# Mutating a nanobody against a Bacillales group-specific protein

The target is a group-specific protein from Bacillales: MQNEEMDNIKIQIQKVMDLVYEKKNQREHKFLDTLLDKLKELSETVNTNSNIDELRKDSKLKGALRAYFDTNLVESYDEPLVIELDKLEVMLQQKTN

The starting nanobody, numbered sequentially along its chain, is: EVQLVESGGGLVQPGGSLRLSCAASGFTISNYIMSWVRQAPGKGLEWIGRIFLTGFPVYNPSLQSLVTISRDNSKNTLYLQMNSLRAEDTATYYCARYSRDYSDMDYWGQGTTVTVSS

Here is the predicted structure of the unmutated complex.
């Protein structure tokens, strides 16, 4: 239950990291460096078995999708990084109801 | 059974505003990327915009100053706010759900008709 959800978050973090590395191969940009640092920090937090509610309170990815759209890096609304970052950000939001 | 039911259409004066609703059932709206699409009489489908899982909306650039997409997860409902309506905004408005792989929109509502007439 919480362990399964944390495993899913870990998998999604890696998907987004892979896409950030792919984008960095094409272009240098401070947003990508900052996002990658945040993803590595989150990956370490997940690996040390933090409570998921605590993880969500301290999430450093809040607003990351909007911030990505503020860059000149976005190629399309359907590109993989947009899609997978959206998924990850919502996994890290505090649940309601 | 997945269903999308649009409402709120009708006759509105030029320059007016209207809010359309799309009630979803059979699935949790916040688990899918949702969209609004319209079709003017005798025309093809025109994409209005989408709302991402996070709630972040993006729009057709030609419409972005006129429309706002939002949702209320507690009511499982998607909204389209339209302002400064013109005769060319007369259309049938549909909400649609993106498939899980985002390749296509897999479920559509029946549509609600907006007529902008002086």
């Amino acid at each position: 239950m919480q362990n399964e959800e944390m495993d899913n978050i870990k998998i999604q973090i890696q998907k987004v990291m892979d896409l950030v590395y792919e984008k960095k191969n094409q272009r240098e940009h401070k947003f990508l460096d900052t996002l990658l640092d945040k993803l590595k920090e989150l990956s370490e937090t997940v690996n040390t078995n933090s409570n998921i509610d605590e993880l969500r309170k301290d999430s450093k990815l809040k607003g990351a999708l909007r911030a990505y759209f503020d860059t000149n890096l976005v190629e399309s609304y359907d590109e993989p990084l947009v899609i997978e970052l959206d998924k990850l950000e919502v996994m890290l939001q505090q649940k309601t109801n | 059974e997945v269903q999308l039911v649009e409402s709120g259409g009708g006759l509105v004066q030029p320059g007016g505003s209207l809010r359309l609703s799309c009630a979803a059932s059979g699935f949790t709206i916040s688990n899918y990327i949702m969209s609004w699409v319209r079709q003017a009489p005798g025309k093809g489908l025109e994409w209005i915009g989408r709302i991402f899982l996070t709630g972040f909306p993006v729009y057709n650039p030609s419409l972005q100053s006129l429309v706002t997409i939002s949702r209320d997860n507690s009511k499982n409902t998607l909204y389209l706010q339209m302002n400064s309506l013109r005769a060319e905004d007369t259309a049938t408005y549909y909400c649609a759900r993106y498939s899980r792989d985002y390749s296509d929109m897999d479920y559509w509502g029946q549509g609600t008709t907006v007529t902008v007439s002086s």

Every structure and binding outcome here is a prediction from a modelled complex, not a measurement.

## 1. Arg50 to Trp, Phe56 to Val, Tyr102 to Arg

Do these nanobody mutations strengthen or weaken the predicted complex?

Result: They strengthen it greatly, and this mutant becomes the baseline.

Binder Arg50 forms a salt bridge with target Asp78 and a hydrogen bond to the backbone of target Tyr77. Trp50 instead lies against that tyrosine, while binder Tyr98 gains a hydrogen bond to the aspartate. Val56 keeps the phenylalanine's contacts with target Leu65, Arg66 and Phe69, and Arg102 gives up target Ile83 and Lys87. This mutant alone cannot say which mutation deserves credit.

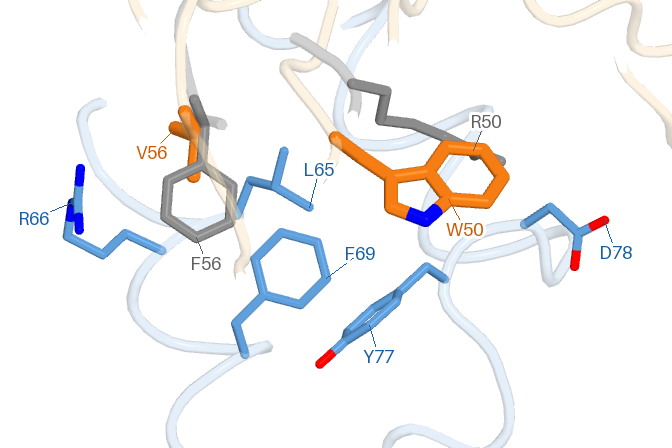
Phe56 to Val and Arg50 to Trp, with old side chains gray, new ones orange, and target Leu65, Arg66, Phe69, Tyr77 and Asp78 blue. These views use one predicted model apiece and draw its polar contacts as dashes; the text counts only contacts that most of the models share.

## 2. Tyr98 to Phe

Does predicted binding rise after this mutation?

Result: No, it falls sharply.

Phenylalanine keeps the ring but lacks the hydroxyl, and this CDR3 position loses both its hydrogen bond and its packing with target Asp78. The hydroxyl probably holds the ring against that carboxylate.

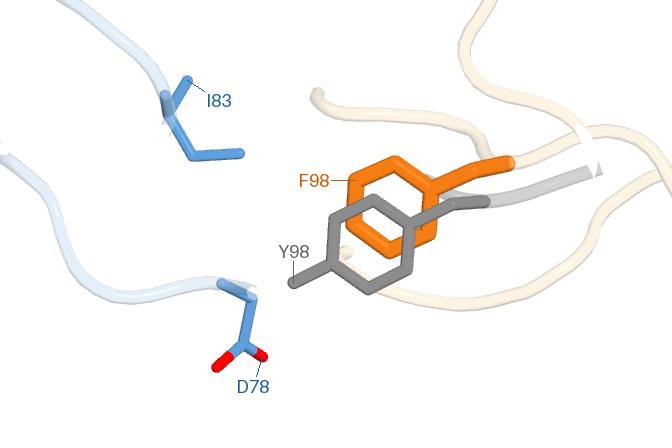
Tyr98 to Phe, with target Asp78 and Ile83.

## 3. Trp50 to Arg

With arginine restored, would you expect a stronger or weaker binder?

Result: Weaker, in the model.

The salt bridge to target Asp78 returns, but packing against target Tyr77 goes. Binder Tyr98 also loses the aspartate, and binder Arg100 leaves target Ile83. Tryptophan therefore contributes in its own right, perhaps partly by leaving the aspartate available to Tyr98.

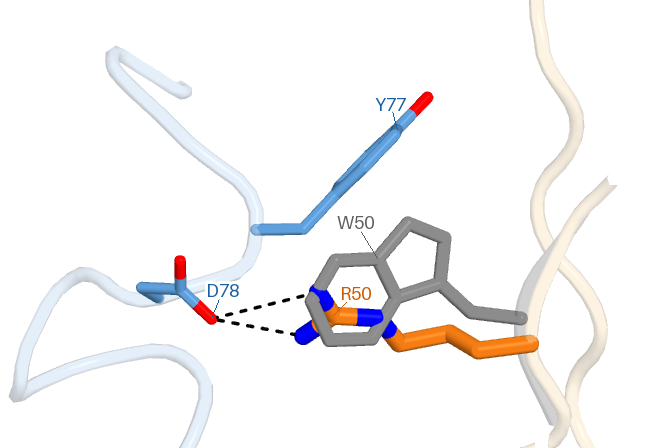
Trp50 to Arg, beside target Tyr77 and Asp78.

## 4. Asp104 to Ile

If built, would this mutant beat the baseline?

Result: Probably not; they are predicted to be even, so Asp104 stays.

Neither side chain makes lasting contact with the target, which may be why swapping a charge for a hydrophobic group matters so little.

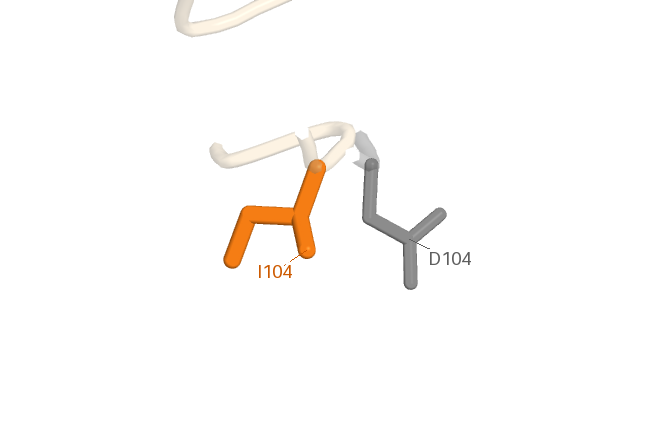
Asp104 to Ile, with no target residue close enough to draw.

## 5. Phe52 to Leu

Is this mutation bad news for binding?

Result: Yes, predicted binding suffers badly.

Phe52, in CDR2, nestles among target Leu65, Phe69, Tyr77, Val82 and Asp86. With leucine, the nanobody cannot be placed reliably. Hydrophobicity alone seems insufficient, and this patch may need a broad, flat ring.

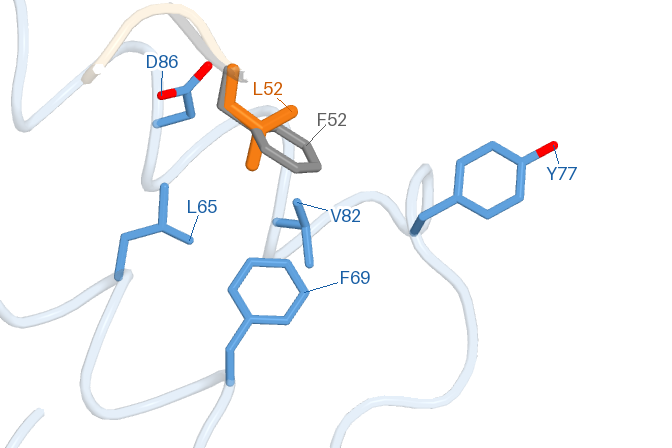
Phe52 to Leu, among target Leu65, Phe69, Tyr77, Val82 and Asp86.

## 6. Leu53 to Ile, Val56 to Lys, Tyr98 to His

Does this combination strengthen or weaken the modelled complex?

Result: It weakens it greatly.

No dependable binding arrangement emerges. Lysine brings positive charge to where Val56 meets target Leu65, Arg66 and Phe69, and histidine may not reach target Asp78. Isoleucine branches beside the backbone that bonds to target Asp86. Any of these could contribute.

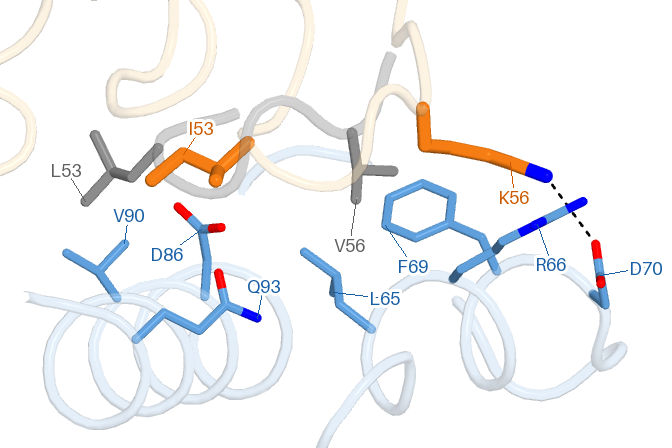
Val56 to Lys and Leu53 to Ile, with target residues including Arg66, Phe69 and Asp86.

## 7. Trp50 to Ile

Would you call this mutant a stronger or weaker binder?

Result: Much weaker, by prediction.

Isoleucine still touches target Tyr77, but binder Tyr98 and Arg100 lose target Asp78 and Ile83, respectively, as in mutant 3. The large tryptophan ring appears to support these CDR3 contacts as well as making its own.

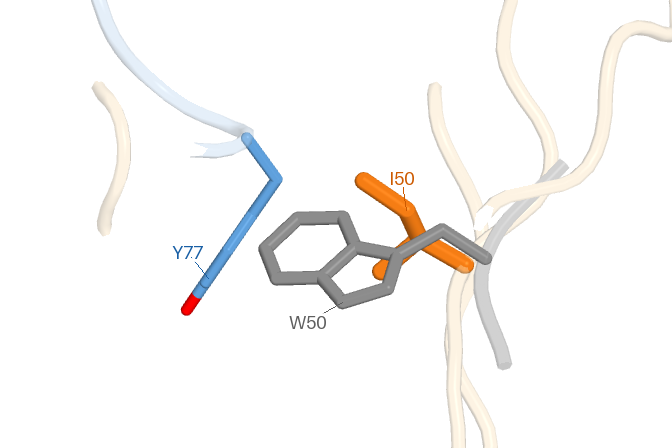
Trp50 to Ile, beside target Tyr77.

## 8. Thr54 to Tyr, Val58 to Ile, Arg100 to Val

Would a nanobody with these mutations outdo the baseline?

Result: Probably not; it is predicted to fall far short.

Binder Thr54 hydrogen-bonds to target Asp86 through both backbone and side chain. Tyrosine keeps only the backbone bond and loses target Glu89. Ile58 drops target Tyr77 and Val100 drops target Ile83, so the damage may be shared.

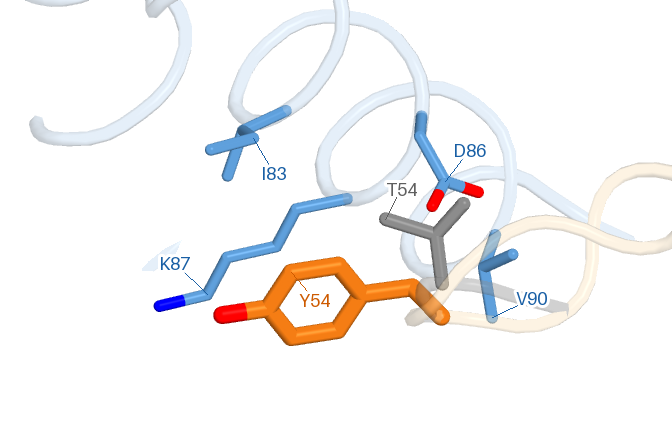
Thr54 to Tyr near target Ile83, Asp86, Lys87 and Val90, with the old binder laid onto the new pose.

## 9. Thr54 to Glu

Does this swap spell trouble for binding?

Result: Yes, predicted binding drops steeply.

The model finds no convincing fit. Glutamate replaces a small hydrogen-bond donor with a longer, negative side chain beside target Asp86 and Glu89, making repulsion a likely cause.

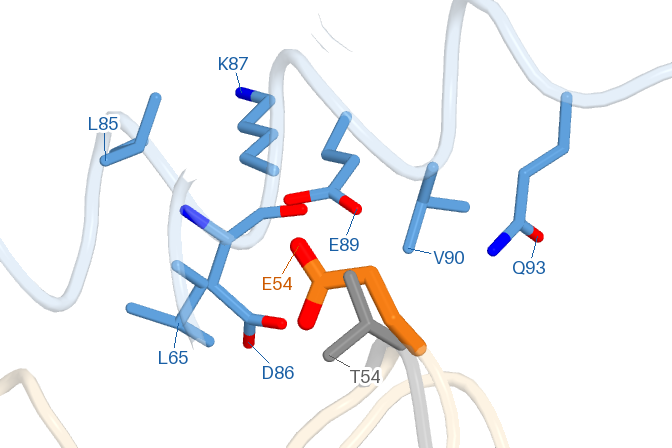
Thr54 to Glu, laid onto the baseline pose near target Asp86, Glu89 and Val90.

## 10. Leu53 to Asn, Val58 to Trp, Arg100 to Tyr

Do these mutations tighten or loosen the predicted complex?

Result: They loosen it greatly.

Asn53 adds a side-chain hydrogen bond to target Asp86, Trp58 extends to target Val74 and Ser76, and Tyr100 retains target Ile83. The contacts do not explain the decline: touching more of the target is no guarantee of improvement.

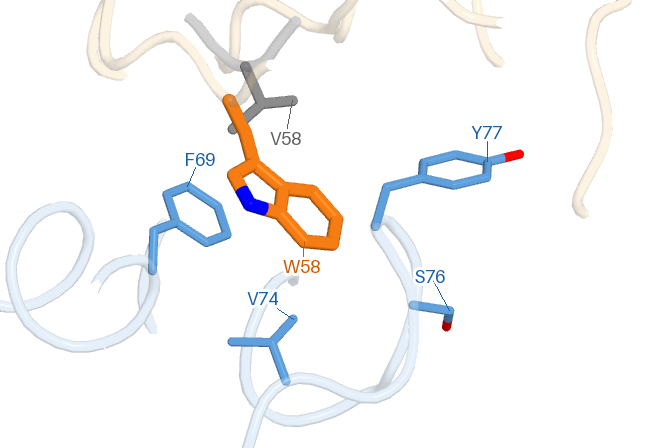
Val58 to Trp, with target Phe69, Val74, Ser76 and Tyr77.

## 11. Phe52 to Trp, Leu53 to Asn, Ser103 to Arg

Does computed binding rise with this set?

Result: No, it falls a long way.

The nanobody's placement becomes uncertain. In the baseline, Leu53 rests against target Asp86 and Ser103 only grazes target Asp78. Tryptophan may be too bulky for the space binder Phe52 fills, though its effect is not isolated.

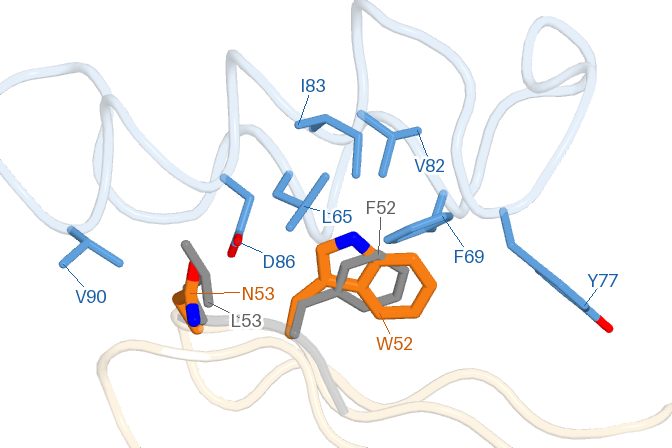
Phe52 to Trp and Leu53 to Asn, with target residues including Phe69, Tyr77 and Asp86.

## 12. Phe52 to Ala, Thr54 to Lys, Tyr98 to Lys

Would these changes make a stronger or weaker binder?

Result: Far weaker, the model predicts.

The mutant has no reliable modelled fit. Lysines might seem suited to target Asp86 and Asp78, but they replace hydroxyl groups already bonded there, while alanine removes the ring from the hydrophobic patch.

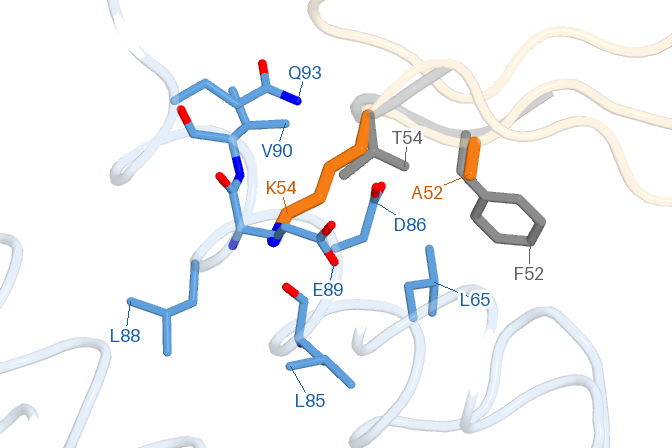
Thr54 to Lys and Phe52 to Ala, laid onto the baseline pose near target Leu65, Asp86 and Glu89.

## 13. Leu53 to Tyr, Tyr98 to His, Arg100 to Gln

Would this mutant bind better than the baseline?

Result: Probably not; predicted binding is far poorer.

The original residues meet target Asp86, Asp78 and Ile83, respectively, but the new contacts are too uncertain to read. Losing the binder's Tyr98 hydroxyl is one plausible cause, given mutant 2.

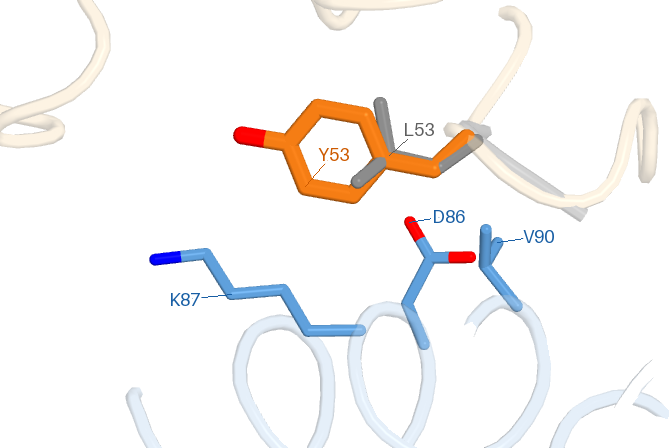
Leu53 to Tyr, beside target Asp86, Lys87 and Val90.

## 14. Trp50 to Thr, Phe52 to Tyr, Thr54 to Phe

Is this trio bad news for binding?

Result: Yes, modelled binding suffers heavily.

Tyr52 keeps the ring contacts and adds a hydrogen bond to the backbone of target Tyr77. However, Thr50 hardly reaches that residue, and Phe54 loses the side-chain bond to target Asp86. These losses may outweigh the gains, which include a backbone bond from binder Pro57 to target Arg66.

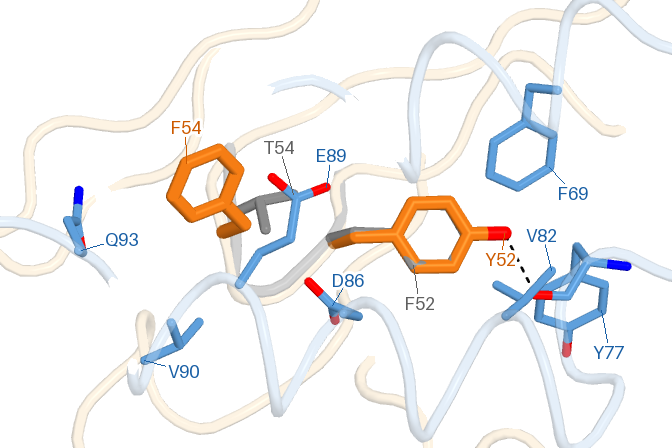
Phe52 to Tyr and Thr54 to Phe, with target residues including Tyr77, Asp86 and Glu89.

## 15. Thr54 to Lys, Val56 to Trp, Val58 to Ala

Do these swaps strengthen or weaken the computed complex?

Result: They weaken it severely.

No trustworthy arrangement is found. Lysine removes the hydroxyl that bonds to target Asp86, tryptophan may crowd target Leu65 and Arg66, and alanine offers less surface to target Phe69 and Tyr77.

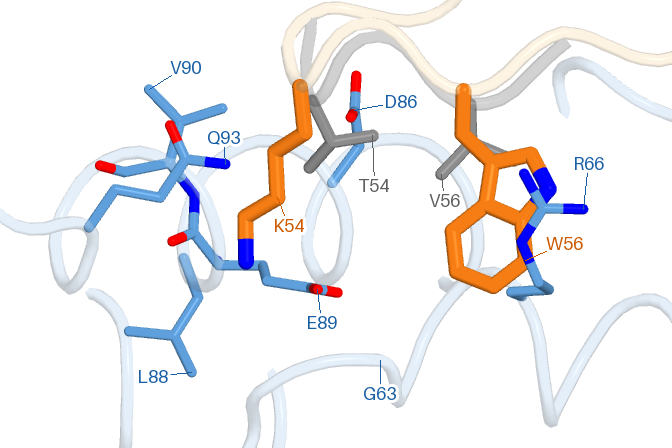
Thr54 to Lys and Val56 to Trp, laid onto the baseline pose near target Arg66, Asp86 and Glu89.

## 16. Trp50 to Arg, Tyr98 to Leu, Arg100 to Ala

Does predicted binding rise after these mutations?

Result: No, it falls.

Arg50 trades target Tyr77 for a salt bridge with target Asp78, while Leu98 and Ala100 lose touch with the target. Binder Arg102 takes over the contact with target Ile83. These substitute contacts may cushion the loss.

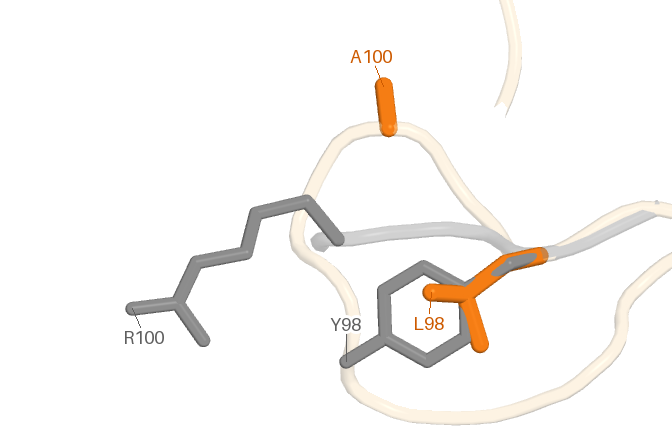
Arg100 to Ala and Tyr98 to Leu, with the old binder laid onto the new pose and no target residue close enough to draw.

## 17. Tyr98 to Ala

Would you expect a stronger or weaker binder from this mutation?

Result: Weaker, by prediction.

Alanine loses the contacts with target Asp78, and binder Arg100 slips off target Ile83. This again suggests that the tyrosine's hydrogen bond matters, though the contacts do not explain why alanine costs less than phenylalanine.

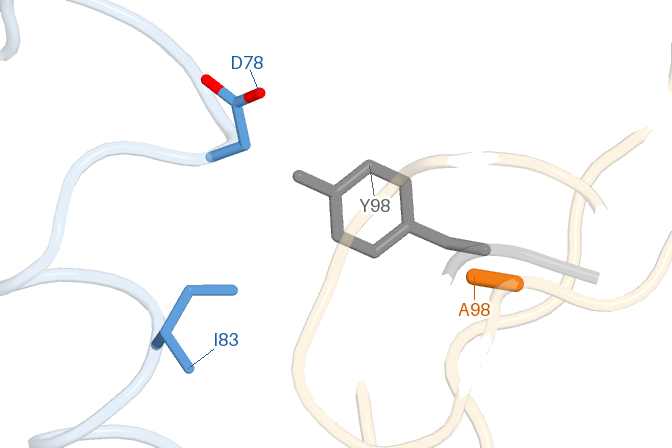
Tyr98 to Ala, with target Asp78 and Ile83.

## 18. Pro57 to Ala

If built, would this mutant beat the baseline?

Result: Most likely, yes. Predicted binding improves, and it becomes the new baseline.

Pro57, in CDR2, only brushes target Arg66, whereas Ala57 hydrogen-bonds to it through the backbone. Removing proline's rigid ring may let the backbone settle into a better position for that bond.

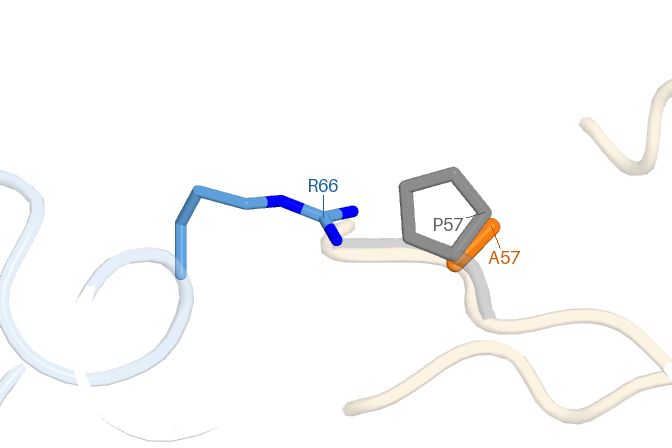
Pro57 to Ala, beside target Arg66.

## 19. Ile33 to His, Leu53 to Phe, Thr54 to Phe

Are these mutations bad news for the new baseline?

Result: Yes, predicted binding suffers greatly.

The model cannot settle on a placement. Ile33, in CDR1, only skims target Ile83 and Asp86, while binder Leu53 and Thr54 both bond to that aspartate. Bulky rings and the missing hydroxyl could disrupt this grip.

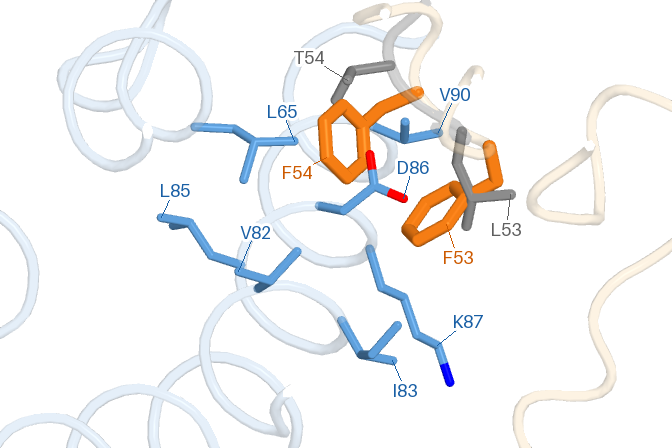
Thr54 to Phe and Leu53 to Phe, laid onto the baseline pose near target Asp86, Lys87 and Val90.

## What this target wants from a binder

The best design carries Arg50 to Trp, Phe56 to Val, Pro57 to Ala and Tyr102 to Arg. It is predicted to bind far better than the starting nanobody, with a confidently modelled interface.

Its sequence is: EVQLVESGGGLVQPGGSLRLSCAASGFTISNYIMSWVRQAPGKGLEWIGWIFLTGVAVYNPSLQSLVTISRDNSKNTLYLQMNSLRAEDTATYYCARYSRDRSDMDYWGQGTTVTVSS

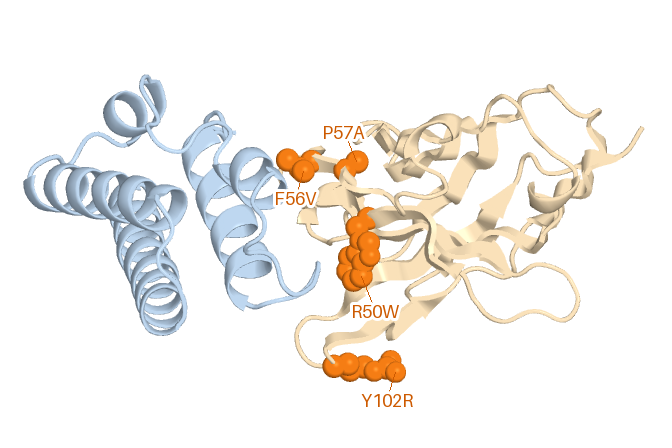
The final complex, with the target pale blue, the binder pale orange and side chains that differ from the start as orange spheres.

The predictions favor an interface carried mainly by CDR2. Binder Trp50 covers target Tyr77, and binder Phe52 fills the patch around target Leu65, Phe69 and Val82, with compact valines at 56 and 58 alongside. The binder's Leu53 backbone and small, hydroxyl-bearing Thr54 hold target Asp86, and its Ala57 backbone bonds to target Arg66.

In CDR3, they favor Tyr98, whose hydroxyl reaches target Asp78. Binder Arg100 meets target Ile83 and forms a salt bridge with target Glu84, although the target's positive Lys15 and Lys87 lie close by. Preferences at binder positions 53, 56, 58 and 100 are less certain, because none is mutated alone.

The predictions argue against replacing the binder's rings at 50 and 52 with aliphatic side chains, removing the hydroxyl at 98, or putting an acid at 54. Bulky or positive residues at 54 also fare poorly, though they appear only alongside other mutations.